Engineer: The target is a bacterial (2Fe-2S) ferredoxin domain-containing protein.

Target sequence: MSVQFCIGGCCTRAGAREAYEALLDSLKEAGALGKVSVVPVDCVDMCSDAPVLRQLPDRKWARRVSPAWAARLGRDLAKDRRAR

Starting binder: SAHKRYFKRFHKRLKRLAKRYERRYRKASPKEKRRLARIMRRKVIQRVANAEMALDMVLSHQGEHLSASDKRLFRTLRRELRKLRKRLERLIAQ

Co-folded model of the target and the binder:
Amino acid sequence: MSVQFCIGGCCTRAGAREAYEALLDSLKEAGALGKVSVVPVDCVDMCSDAPVLRQLPDRKWARRVSPAWAARLGRDLAKDRRAR
Amino acid sequence: SAHKRYFKRFHKRLKRLAKRYERRYRKASPKEKRRLARIMRRKVIQRVANAEMALDMVLSHQGEHLSASDKRLFRTLRRELRKLRKRLERLIAQ
Repeated sequence: MSVQFCIGGCCTRAGAREAYEALLDSLKEAGALGKVSVVPVDCVDMCSDAPVLRQLPDRKWARRVSPAWAARLGRDLAKDRRAR
Repeated sequence: SAHKRYFKRFHKRLKRLAKRYERRYRKASPKEKRRLARIMRRKVIQRVANAEMALDMVLSHQGEHLSASDKRLFRTLRRELRKLRKRLERLIAQ
């Protein structure tokens, strides 16, 4: 499973770095950091919704991603990995 | 690895994009050079800088899950992107 996390210019100005780090921290705390690939990717032309990320293969974009939301996503992804 | 595949492709795309804008800039009139420099700063130079930052973030936060060869590659790509960014900055600063 992989997560594409936008770190393009407008996403970075909107706090993408903090949210990216929060996602990684929560995955690390849950022991799932090696099981979920988080790839910082180039601008995806969604600046009014920044920061954005999507899970593959799902392809659905999450919008206005905060650090708190990203941390919750990390915990949820870790639960899915354990449940399976 | 997903990181390796992504960054190799992204590096190639940025080099190609930079080359296209560089050619346009060199042929442009003085008025068009000013316009192109603004576009290149926003559309090329900023994206190269963001790629450098993305590689930095991967090496800093996910390095323990990367092979030694992948880490060497990412450091090389970061260095090449820095050289590209500096070259473009010098070109449009004149």

Analyst: All structures and binding changes here are computed, and none is confirmed by measurement.

Engineer: Might a binder with His3Met, His61Phe, Gln62Trp and His65Gln be expected to bind more poorly?

Analyst: Yes, far poorer binding is expected. In the starting design, His3 and Gln62 hydrogen-bond to the target's Val38 backbone, Gln62 also to its Tyr20, and His61 to its Glu21, while His65 touches its Leu33 and Gly34. The variant cannot be placed reliably. Losing polar partners may matter, but no single swap can be blamed.

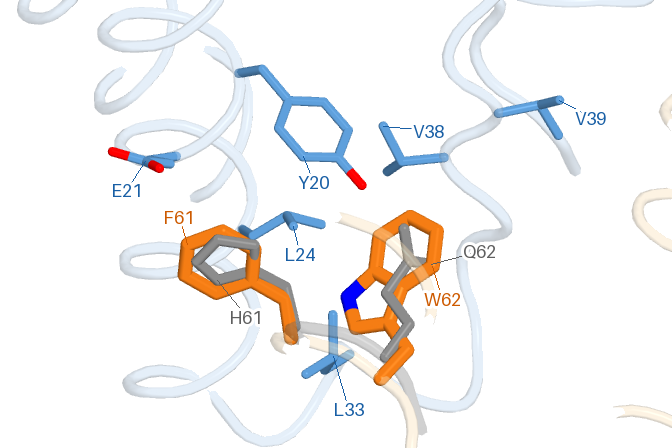
Gln62Trp and His61Phe, overlaid on the earlier pose near target Tyr20, Glu21 and Leu24, with old side chains gray, new ones orange and target residues blue. Dashes in these pictures mark polar contacts in a single prediction; a bond that most other predictions lack is treated as absent in the text.

Engineer: Predict the direction in which His3Gln, in the first helix, shifts affinity.

Analyst: Neither direction; affinity is likely unchanged. Glutamine keeps histidine's hydrogen bond to the target's Val38 backbone and its contact with Val39, and now hydrogen-bonds to Ser37. Either polar side chain seems to suit this strand. The starting design remains the incumbent.

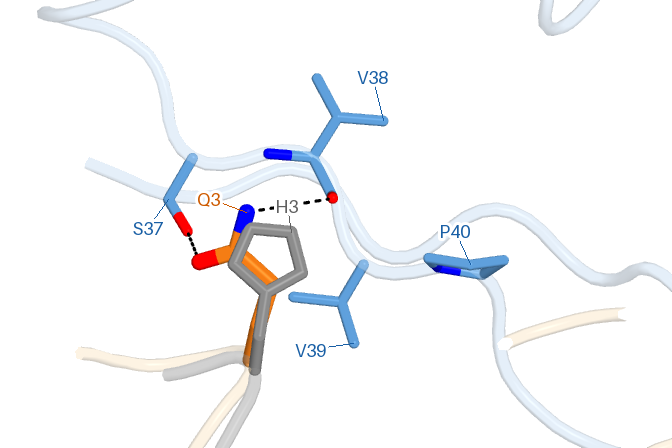
His3Gln beside target Ser37, Val38 and Val39.

Engineer: Would Met53Lys, in the second helix, make a stronger or weaker candidate?

Analyst: Neither; it seems equivalent. Lysine rests against the target's Ile7 as methionine does, adding hydrogen bonds to that residue's backbone and to Thr12. The binder's Asn50 also bonds to target Asp42. The cost of stripping water from a charge may offset these gains, and the swap is not kept.

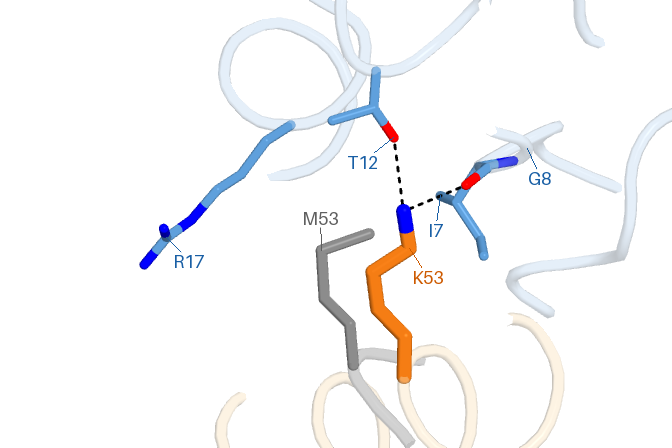
Met53Lys near target Ile7 and Thr12.

Engineer: Might Tyr6Phe, in the first helix, weaken binding?

Analyst: Yes, it is predicted to weaken it greatly. Tyrosine lies against the target's Val39 and Val41 and hydrogen-bonds to its Asp42 backbone. Phenylalanine touches Pro40 and Val41 but loses the bond. The hydroxyl, their only difference, appears crucial.

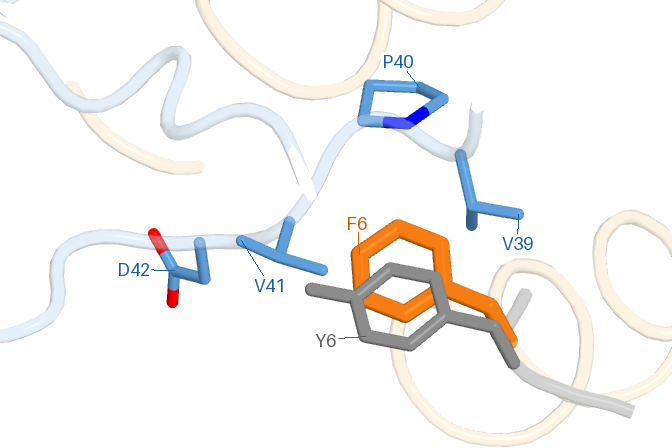
Tyr6Phe beside target Val39 through Asp42.

Engineer: Which way do His3Leu, Tyr6Leu, Phe10Lys and His61Glu move affinity?

Analyst: Downward; it likely drops steeply. The model finds no dependable arrangement. Both leucines replace hydrogen-bonding side chains, lysine replaces a ring touching target Asp42, and glutamate could repel target Glu21. Their separate effects are unknown.

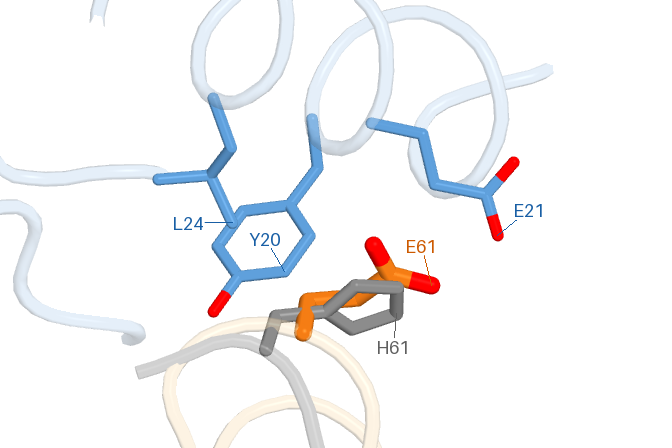
His61Glu near target Tyr20, Glu21 and Leu24.

Engineer: Is a variant with His3Phe, Phe7Gln, Asn50Gln and Met53Tyr a stronger or weaker candidate?

Analyst: Much weaker, the predictions suggest. The binder's Phe3 loses the bond to target Val38, and Gln7 only grazes target Pro40, which phenylalanine covers. Position 50 stays marginal, while Tyr53 touches target Ile7 and Arg17. The first-helix losses are plausible causes, though neither is isolated.

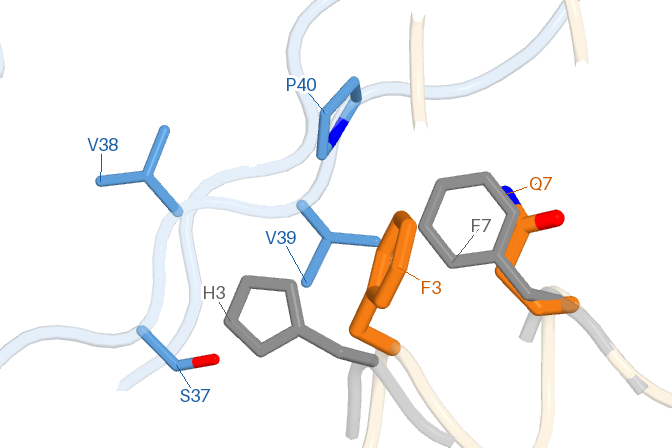
His3Phe and Phe7Gln along target Ser37 through Pro40.

Engineer: Might Tyr6Trp, Phe10Met, His61Asn and Gln62Glu bind more poorly?

Analyst: Yes, a large loss is expected. No trustworthy complex emerges, so the new contacts are unknown. Tryptophan lacks the binder's Tyr6 hydroxyl, and glutamate, unlike Gln62, cannot normally donate a hydrogen bond to the target's backbone. Either could contribute.

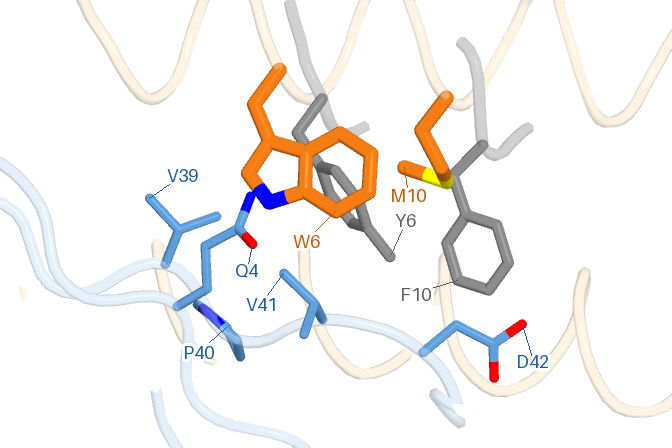
Tyr6Trp and Phe10Met near target Val39, Val41 and Asp42.

Engineer: Predict how Tyr6Val alone shifts affinity.

Analyst: Downward, likely by a lot. Valine retains contact with the target's Val39 but loses both Val41 and the Asp42 backbone bond. A short hydrophobic side chain apparently supplies neither the reach nor the polar tip.

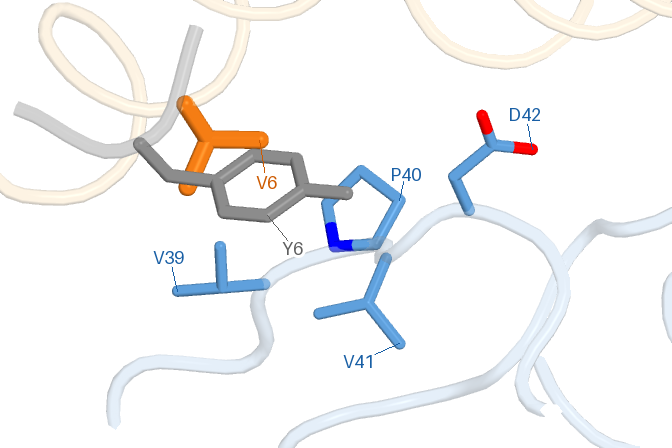
Tyr6Val beside target Val39, Val41 and Asp42.

Engineer: Would Phe10Gln, one helical turn further along, be stronger or weaker?

Analyst: Stronger, by prediction, and it becomes the incumbent. Phenylalanine presses against the target's Asp42, whereas glutamine hardly reaches it, and the binder's Asn50 gains a hydrogen bond to that aspartate. Since that bond also appears with Met53Lys without benefit, a likelier explanation is that the carboxylate is relieved of a greasy neighbor.

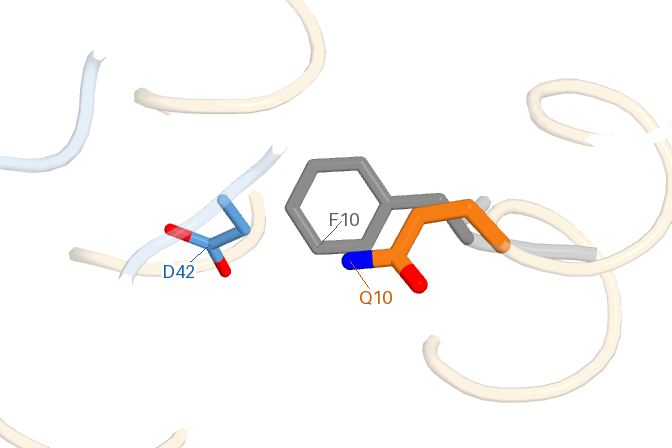
Phe10Gln near target Asp42.

Engineer: Might adding Tyr6Phe, Phe7Ile, Met57Leu and Val58Ala weaken binding?

Analyst: Yes, far weaker binding is expected, and the binder's placement becomes uncertain. In the incumbent, Met57 meets target Ile7, Arg17 and Tyr20, and Val58 meets Pro40, which binder Phe7 brushes. Tyr6Phe is costly by itself, so this says little about the others.

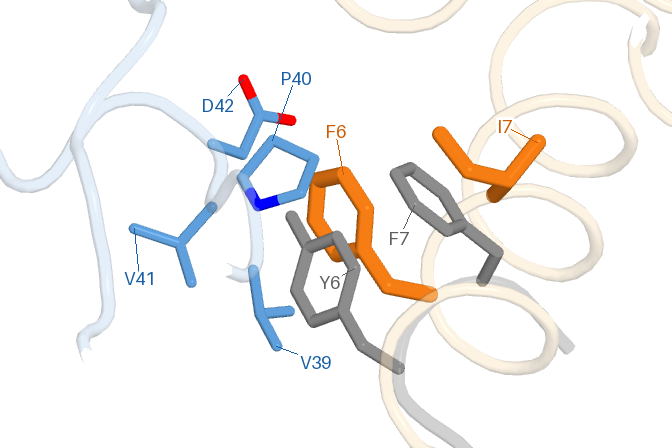
Tyr6Phe and Phe7Ile near target Val39 through Asp42.

Engineer: In which direction do His3Gln, Arg26Lys, Arg47His and Leu77Met shift affinity?

Analyst: Upward; affinity likely rises, and all four enter the incumbent. The binder's Gln3 keeps only the bond to the target's Val38 backbone. On the second helix, His47 trades arginine's salt bridge with target Asp42 for a hydrogen bond and close packing. Positions 26 and 77 make no lasting target contact. His3Gln alone is neutral in the starting design, which hints at His47, but the credit belongs to the set.

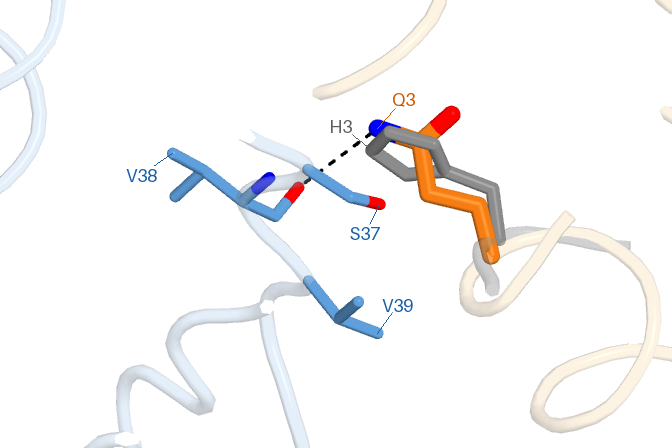
His3Gln beside target Ser37, Val38 and Val39.

Engineer: Would Phe7Trp, Gln10Arg, Val58Ile and His65Val make a stronger or weaker candidate?

Analyst: Neither; it is modelled as equivalent, so the incumbent stays. The binder's Trp7 goes from phenylalanine's packing against target Pro40 to bonding with its backbone and touching Val41. Arg10 forms a salt bridge with target Asp42, while Ile58 and Val65 preserve the old contacts. Binder His61 bonds to target Glu21, and binder Glu64 reaches target Leu33. The contacts don't explain why these additions bring no gain.

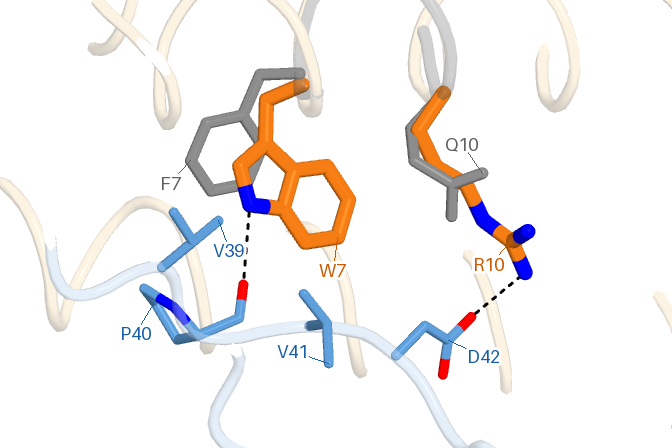
Phe7Trp and Gln10Arg near target Pro40, Val41 and Asp42.

Engineer: Might Tyr6Phe, Met53Ala, His61Phe and His65Leu bind more poorly?

Analyst: Yes, far more poorly, the model predicts. The binder's Phe6 again lacks the bond to the target's Asp42 backbone, Ala53 scarcely reaches target Ile7, and Phe61 loses target Leu24. Leu65 keeps the loop's contacts. A new salt bridge from binder Glu64 to target Lys28 apparently cannot compensate.

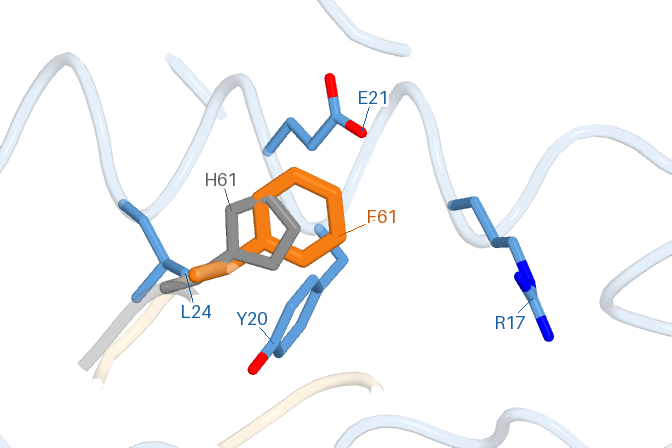
His61Phe near target Tyr20, Glu21 and Leu24.

Engineer: Predict the effect of Gln46Arg, in the second helix, on affinity.

Analyst: Likely none. Neither side chain engages the target consistently, so the added charge seems to have no partner. The swap is not kept.

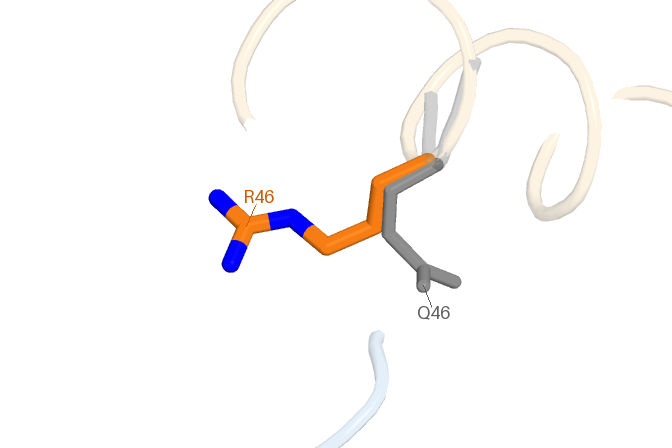
Gln46Arg, with no target residue close enough to draw.

Engineer: Would Gln3Val, Tyr6His, His47Ser and Met53Leu be stronger or weaker?

Analyst: Much weaker, it is predicted. The binder's Val3 and His6 lose the backbone bonds to target Val38 and Asp42, although His6 still touches Val39 and Val41. Ser47 bonds to target Asp42 without histidine's packing, and Leu53 only skims target Ile7. Binder His61 gains a bond to target Glu21, but the combined losses probably outweigh it.

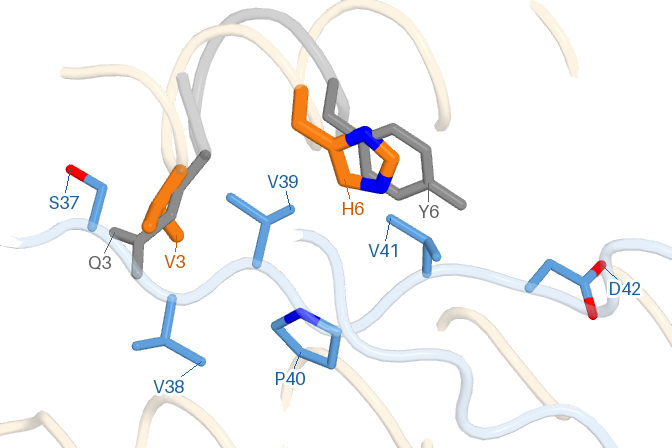
Tyr6His and Gln3Val along target Ser37 through Asp42.

Engineer: Might Lys43Arg, also in the second helix, weaken binding?

Analyst: No; binding should be similar. The charge is conserved, and neither residue holds a target contact. The incumbent stands.

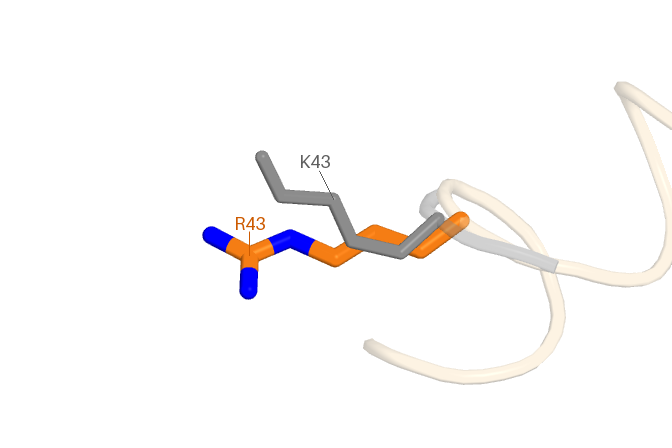
Lys43Arg, with no target residue near enough to show.

Engineer: Which way does Phe7Ile alone shift affinity?

Analyst: Downward; it likely drops, so the swap is dropped too. Phenylalanine lies against the target's Pro40, while isoleucine makes no persistent contact. Aromatic rings stack well on proline, and losing that seems to outweigh the bond gained between binder His61 and target Glu21.

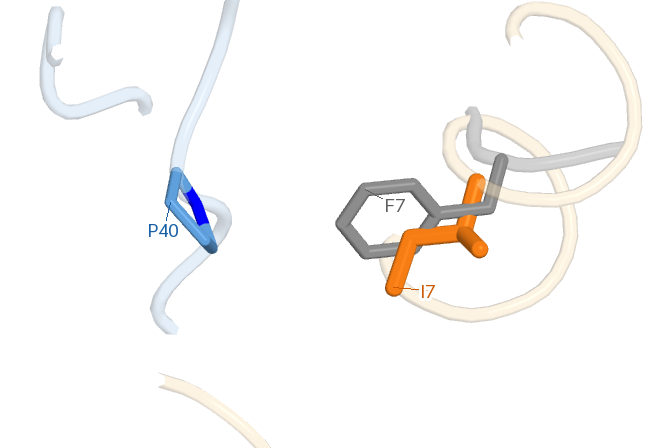
Phe7Ile near target Pro40.

Engineer: Which design is best overall?

Analyst: The incumbent, carrying His3Gln, Phe10Gln, Arg26Lys, Arg47His and Leu77Met. It is predicted to bind better than the start, with a confidently modelled interface.

Final binder: SAQKRYFKRQHKRLKRLAKRYERRYKKASPKEKRRLARIMRRKVIQHVANAEMALDMVLSHQGEHLSASDKRLFRTMRRELRKLRKRLERLIAQ

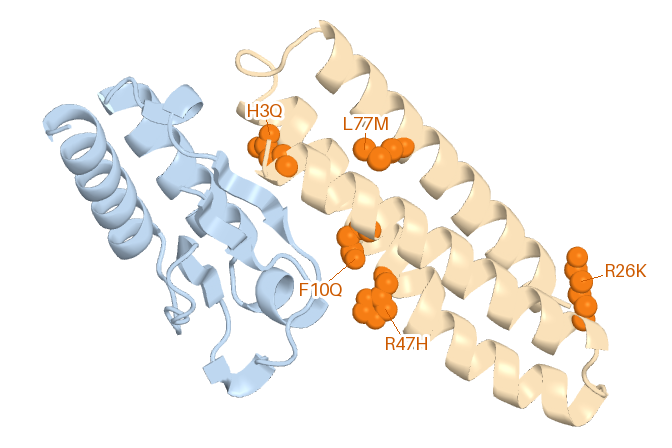
The final complex, with the target pale blue, the binder pale orange and side chains that differ from the start as orange spheres.

Engineer: What does this target want from a binder?

Analyst: Above all, the predictions favor tyrosine at binder position 6, lying on the target's Val39 and Val41 and bonding to its Asp42 backbone. They also favor an aromatic ring at 7 against target Pro40, and glutamine or histidine at 3 for the target's Val38 backbone. Around target Asp42, they favor polar neighbors: the binder's Gln10, His47 and Asn50.

In the best model, binder Met53, Ala54, Met57 and Val58 supply nonpolar cover for target Ile7, Tyr20 and Pro40, though 53 tolerates lysine. Binder His61 and Gln62 meet the target helix bearing Tyr20 and Leu24, and binder His65 meets its Leu33 and Gly34. Those three are only changed in groups, so their individual needs are less certain.

The predictions argue against replacing the binder's Tyr6, trading its Phe7 ring for isoleucine, or putting phenylalanine at 10. Extra hydrogen bonds and salt bridges do not automatically improve predicted binding, and arginine at 43 or 46, off the interface, adds nothing.